# A helical minibinder at the loops of a bacterial phosphatase

An arginine stood out from a loop of the target, a bacterial phosphotyrosine protein phosphatase I domain-containing protein, and faced the first helix of a 75-residue minibinder. Every structure and binding outcome described here was computed, and none was measured.

Target sequence: MRTPLPTVLFVCTGNTCRSPMAAALFEAYARRAGREDVRAESAGISAREGLSAAAEAHRALDGVASLASHRARRVDAPLVERADLVVGLTRDHALRLRAIYPSAASRIISFADLPGGANVSDPYLLEQPVYDQTRRHLERLFPVLLAELDHRAARARRKRIRGEGEGKSGA

Starting binder: QPSPSLDERQDRFLEGADEILAENKDRRLRRAAERVLSGFRRAVRRGEANDAALRRAFRELKRIVRRARRQEQAQ

That arginine, target R48, formed a salt bridge with binder D18. Helix 1 of the binder also met target T13, R18, L51, S52, H93, D122 and Y124, while helix 3 lay against target L125, L126 and E127. At each step, a script made one or more substitutions in the incumbent, the best design so far, and the variant was compared with it.

## Helix 1, from target S52 to target R18

Step 1 made R12V, and this binder was predicted to bind far less avidly than the incumbent. Binder R12, on helix 1, had hydrogen-bonded to the backbone and side chain of target S52. With valine, the binder could not be placed reliably on the target. A short, nonpolar side chain cannot supply those bonds, which may explain the loss.

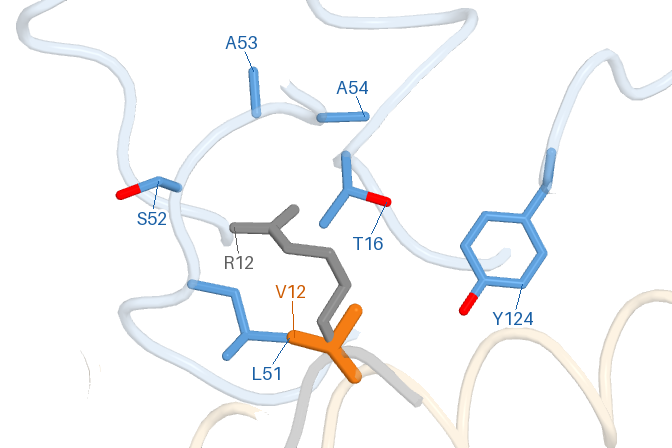
R12V beside target L51, S52 and Y124, with the old side chain in gray, the new one in orange and target residues in blue. Dashes in these pictures mark polar contacts in a single prediction; the discussion ignores those that don't recur across predictions.

Step 2 made A22P, and the computed call was far worse. Binder A22 had only grazed target T13 and R96, yet the variant had no dependable binding mode. Proline lacks the backbone amide hydrogen that a helix uses, so distortion of helix 1 was a likelier cause than lost contact.

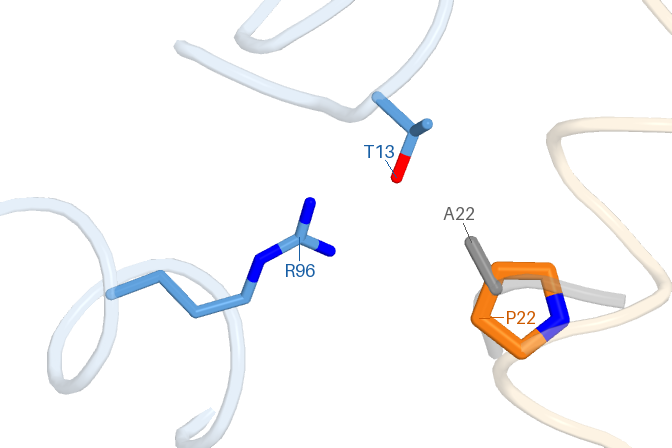
A22P laid onto the earlier design's pose, near target T13 and R96.

Step 3 made R12H, which seemed to leave predicted affinity where it was. Histidine kept a hydrogen bond to the backbone of target S52, rested against L51 and bonded to Y124 through its own backbone, while binder E19 lost its packing against target D122. Taken with the valine result, this suggested that hydrogen bonding mattered more here than arginine itself. The incumbent kept R12.

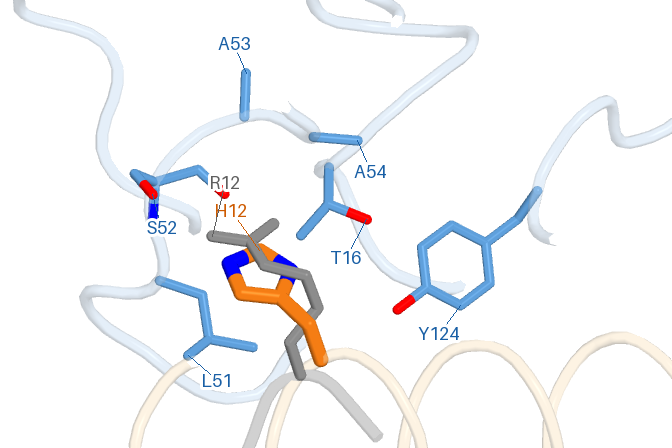
R12H among target T16, L51, S52 and Y124.

Step 4 made D11Y/E23P, and the variant was expected to bind far less avidly. Binder D11 had made slight contact with target R48 and L51, whereas E23 had hydrogen-bonded to target T13 and H93 and formed a salt bridge with R18. No convincing complex emerged. Proline would remove that network and might strain helix 1, but its effect could not be separated from the tyrosine's.

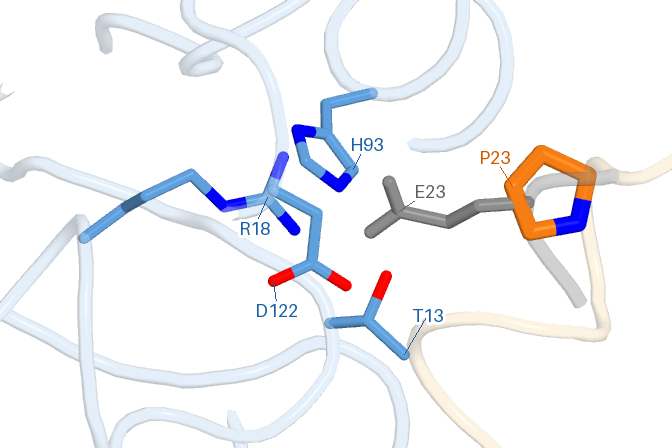
E23P overlaid on the earlier design's pose, with target T13, R18, H93 and D122.

For step 5, E23R/L61F, the predicted call was far worse. The binder's placement was again uncertain. Arginine at position 23 would put a positive charge beside target R18, while phenylalanine would add bulk where binder L61, on helix 3, had met target L125. Either could have been responsible, and the starting design remained the incumbent.

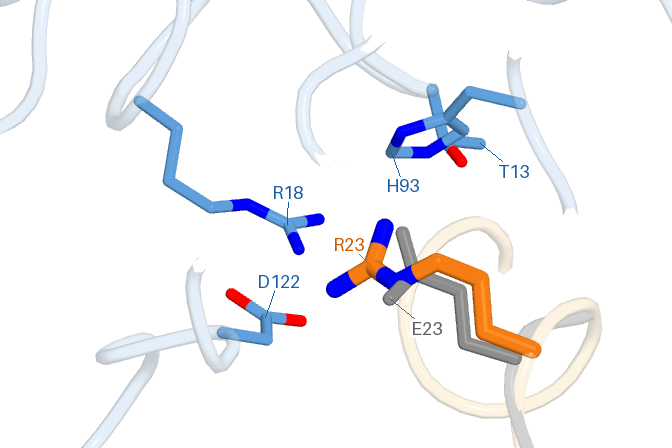
E23R set onto the earlier design's pose, facing target T13, R18, H93 and D122.

## Around target R48, R96 and L126

In step 6, E15Q appeared to leave modelled affinity much higher, and the variant became the incumbent. Binder E15, on helix 1, had lain against target R48 and L51 without forming a salt bridge. Glutamine kept that packing, reached target G14 and hydrogen-bonded to the backbone of R48, and binder L14 also came against R48. An amide can donate a hydrogen bond where a carboxylate cannot, which probably suited these loops.

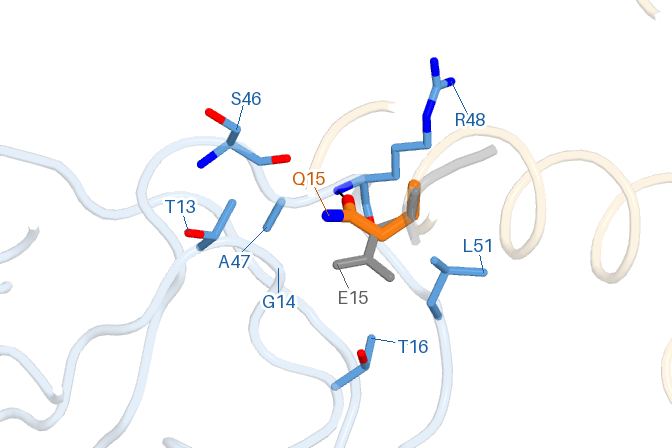
E15Q with target G14, T16, R48 and L51.

Step 7 made L14E/R69Y, and this binder was predicted to bind far more avidly, so both substitutions were carried forward. On helix 1, glutamate kept the leucine's contact with target R48 and added a salt bridge. On helix 3, tyrosine covered target L126 and V130, as arginine had, and also reached S121. Charge pairing and a ring against a nonpolar patch were both plausible gains, but this step did not separate them. Binder D11 and R12 gained packing against target R48 and L51, respectively, while binder Q15 left those residues and hydrogen-bonded to target T16.

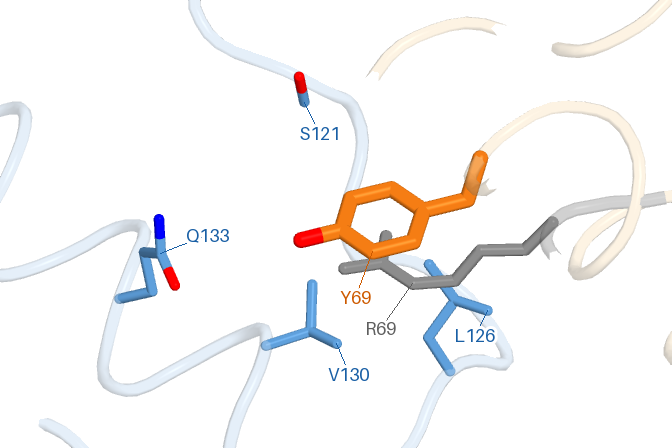
R69Y next to target S121, L126, V130 and Q133.

Step 8 tried A22F, and the computed call was no real difference. Where alanine had scarcely reached the target, phenylalanine lay against T13, I45, S46 and R96, and its backbone bonded to R96. Binder E23, however, lost its hydrogen bond to target H93. The gain and loss may have cancelled, and the incumbent kept alanine.

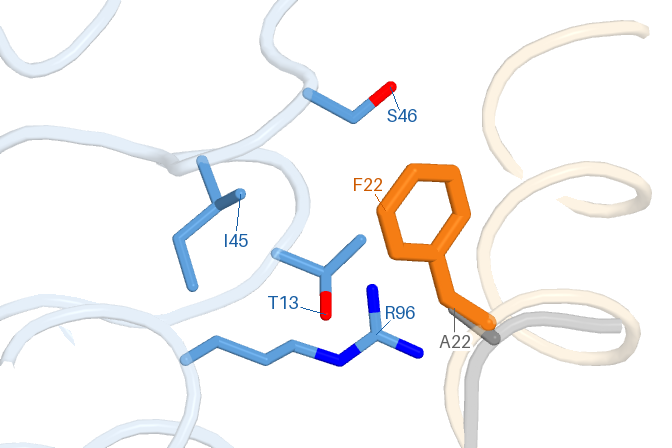
A22F beside target T13, I45, S46 and R96.

Step 9 made R66H, which seemed to leave predicted affinity lower, and it was dropped. Binder R66, on helix 3, had touched target L126 and formed a salt bridge with E127. Histidine still touched L126 and hydrogen-bonded to E127 and the L125 backbone, but a mostly neutral ring probably could not replace the charge pair. Binder Q15 also shifted from target T16 and Y124 toward S46 and R48.

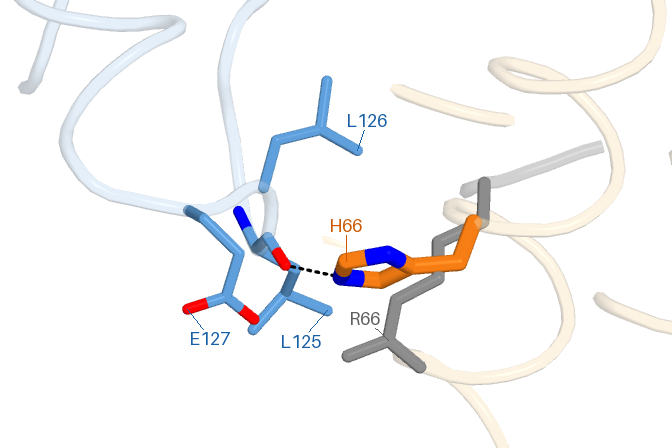
R66H alongside target L125, L126 and E127.

## The binder's N-terminus and the contact faces of its helices

Step 10 made Q1N/S3G, and the variant was expected to bind about as avidly as the incumbent, which stayed in place. Both positions lay in the binder's N-terminal loop, and neither held a lasting target contact before or after. Binder Q1 had bonded to target H58 in the starting design, but that contact had not persisted.

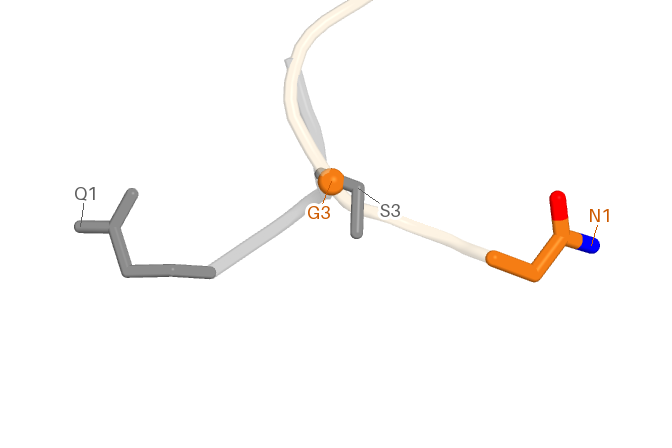
Q1N/S3G with the old binder laid onto the new pose and no target residue close enough to draw.

For step 11, A22F/L61I, the predicted call was no appreciable difference, and neither substitution was kept. Phenylalanine met target T13, S46 and R96 and again bonded to R96 through its backbone. Isoleucine only brushed target L125, where leucine had packed, and binder E19 gained a salt bridge with target R18. Since A22F alone had also been neutral, position 61 appeared to tolerate the looser fit.

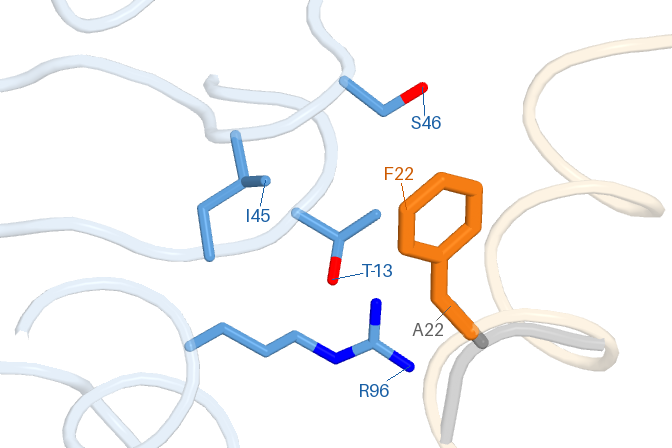
A22F from the paired substitution, with target T13, I45, S46 and R96.

In step 12, R66W appeared to leave computed affinity far lower, and the incumbent stood. Tryptophan lay against target L126 and E127 but gave up the salt bridge. On helix 1, binder D11 lost its packing against target R48 and L51, and R12 lost its packing against L51. Both replacements for R66 thus pointed to a need for positive charge, and histidine's hydrogen bonds may have softened its loss.

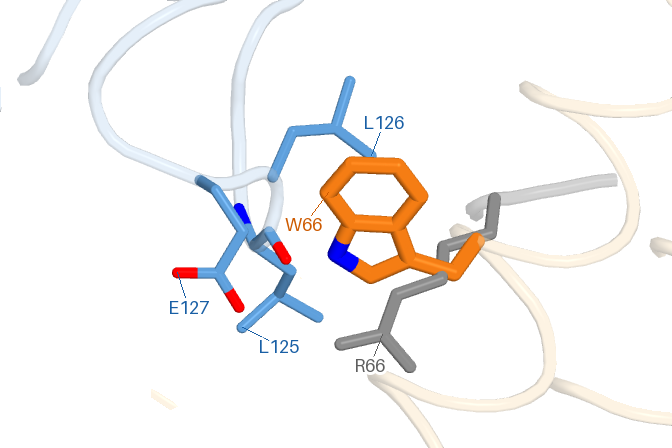
R66W against target L125, L126 and E127.

Step 13 made E8M/G16L, and this binder was predicted to bind far less avidly. Both positions were on helix 1, where E8 had rested on target L51 and G16 had sat just within reach of target Y124 and L125. The variant found no reliable placement and was discarded. Leucine may have crowded a space that glycine left open, although a cost from E8M could not be excluded.

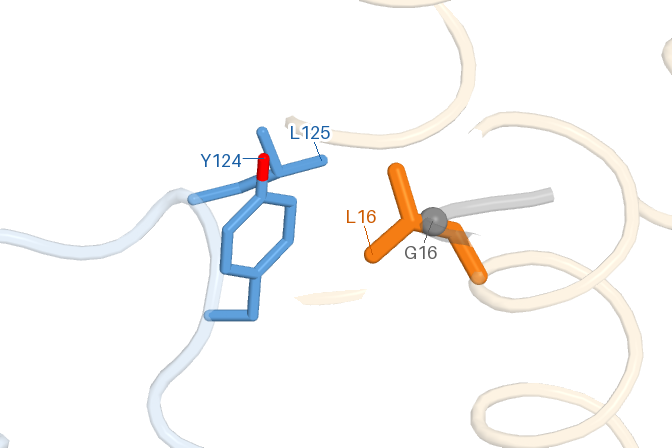
G16L near target Y124 and L125.

Step 14 tried Q1N alone, and the computed call was essentially no difference. Neither amide engaged the target steadily, in agreement with step 10. Binder D11 lost its packing against target R48 without evident cost, and the incumbent was unchanged.

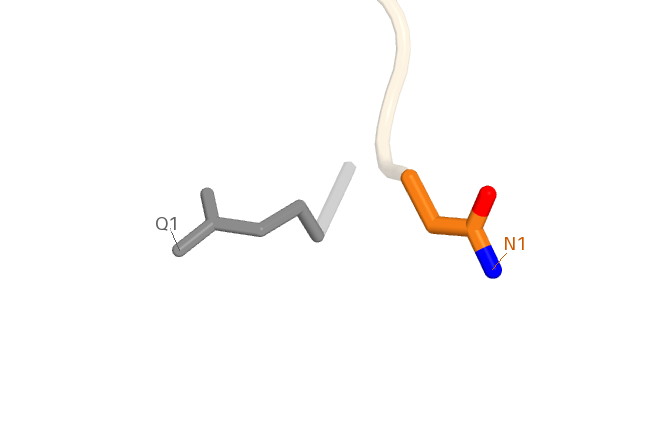
Q1N with the old binder overlaid on the new pose and no target residue near enough to show.

## Binder positions facing target T16 and R48

Step 15 made Q15M, which seemed to leave predicted affinity much lower. Methionine touched target T16, R48 and L51, but gave up glutamine's hydrogen bond to T16 and its contact with Y124. Elsewhere, binder E19 and R66 gained contacts, while D11, E14 and E72 lost some. The two side chains are similar in length, so the missing amide was the likeliest explanation. Glutamine stayed.

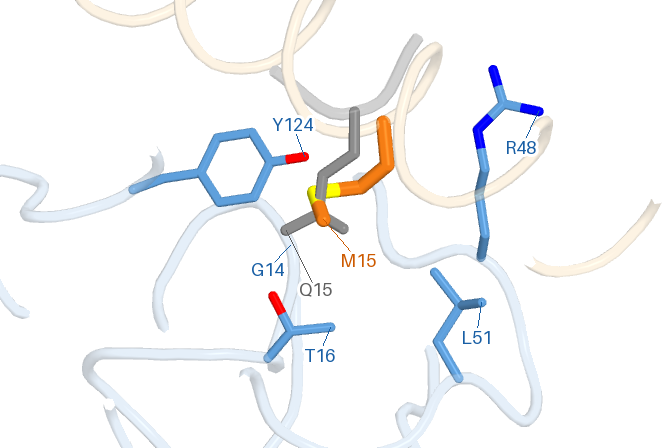
Q15M among target G14, T16, R48, L51 and Y124.

Step 16 made E14Q, and the variant was expected to bind less avidly than the incumbent. Glutamine still lay against target R48, but the salt bridge was gone. Binder D11 and R12 lost packing on that target loop, and new bonds from binder Q15 to the backbone of target S46 and R48 apparently did not compensate. This supported a role for the charge of E14, which was retained, though it did not establish what R69Y had contributed.

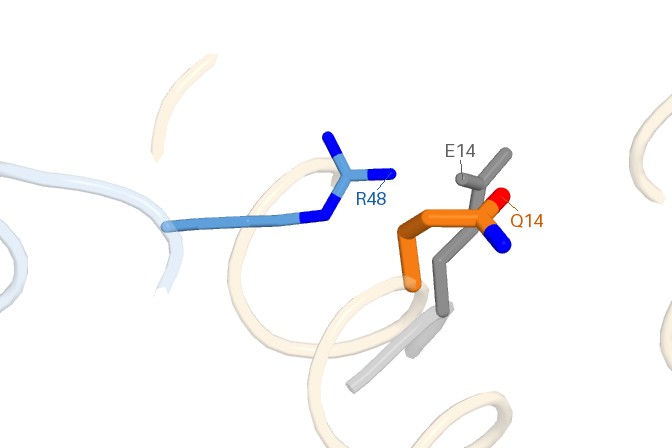
E14Q facing target R48.

For step 17, Q15V, the predicted call was far worse. Valine touched only target R48, leaving T16 and Y124. Binder E14 lost its packing and D18 its salt bridge with target R48, and binder K62 came away from target L125, although binder E19 and R66 gained contacts. Like glutamate and methionine, valine has no side-chain hydrogen-bond donor, which could explain why all three trailed glutamine.

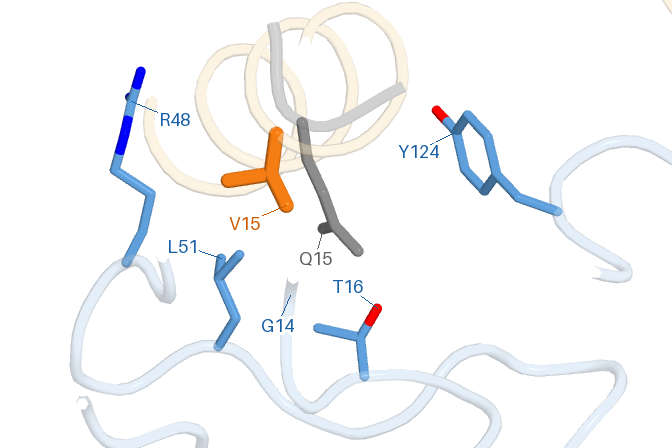
Q15V with target G14, T16, R48, L51 and Y124.

## The whole interface

The best design was the incumbent from step 7, carrying L14E/E15Q/R69Y. It had a confidently modelled interface and was predicted to bind far better than the starting design.

Final binder: QPSPSLDERQDRFEQGADEILAENKDRRLRRAAERVLSGFRRAVRRGEANDAALRRAFRELKRIVRRAYRQEQAQ

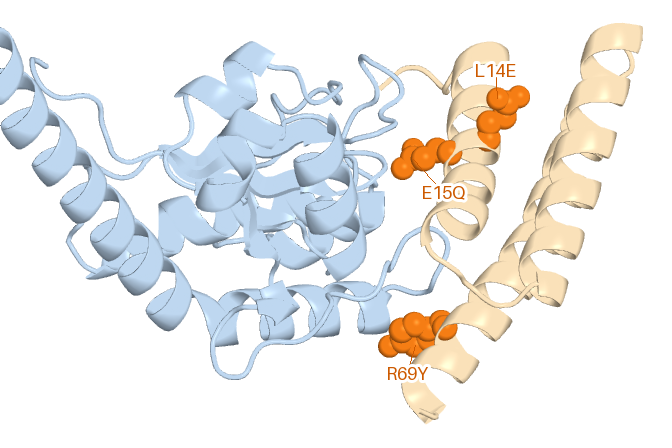
The final complex, with the target in pale blue, the binder in pale orange and the L14E/E15Q/R69Y side chains as orange spheres.

On helix 1, the predictions favored glutamine at position 15, within hydrogen-bonding reach of target T16 or the R48 backbone, and an acid at position 14, which joined binder D11 and D18 around target R48. Position 12 appeared to need a side chain able to bond to target S52, with arginine and histidine both serving. Binder E23 linked target T13, R18 and H93, although it was never changed alone.

On helix 3, the predictions favored arginine at position 66, opposite target E127. Binder F58, L61, K62, V65 and Y69 covered the nonpolar patch of target L125, L126 and V130, though the tyrosine's own contribution remained untested.

The N-terminal substitutions and extra bulk at position 22 brought no predicted gain. The predictions argued against proline in helix 1, nonpolar side chains at positions 12 and 15, and loss of charge at positions 14 and 66. Less certainly, because the evidence came from paired substitutions, they also disfavored a large residue at position 16 and a positive charge at position 23.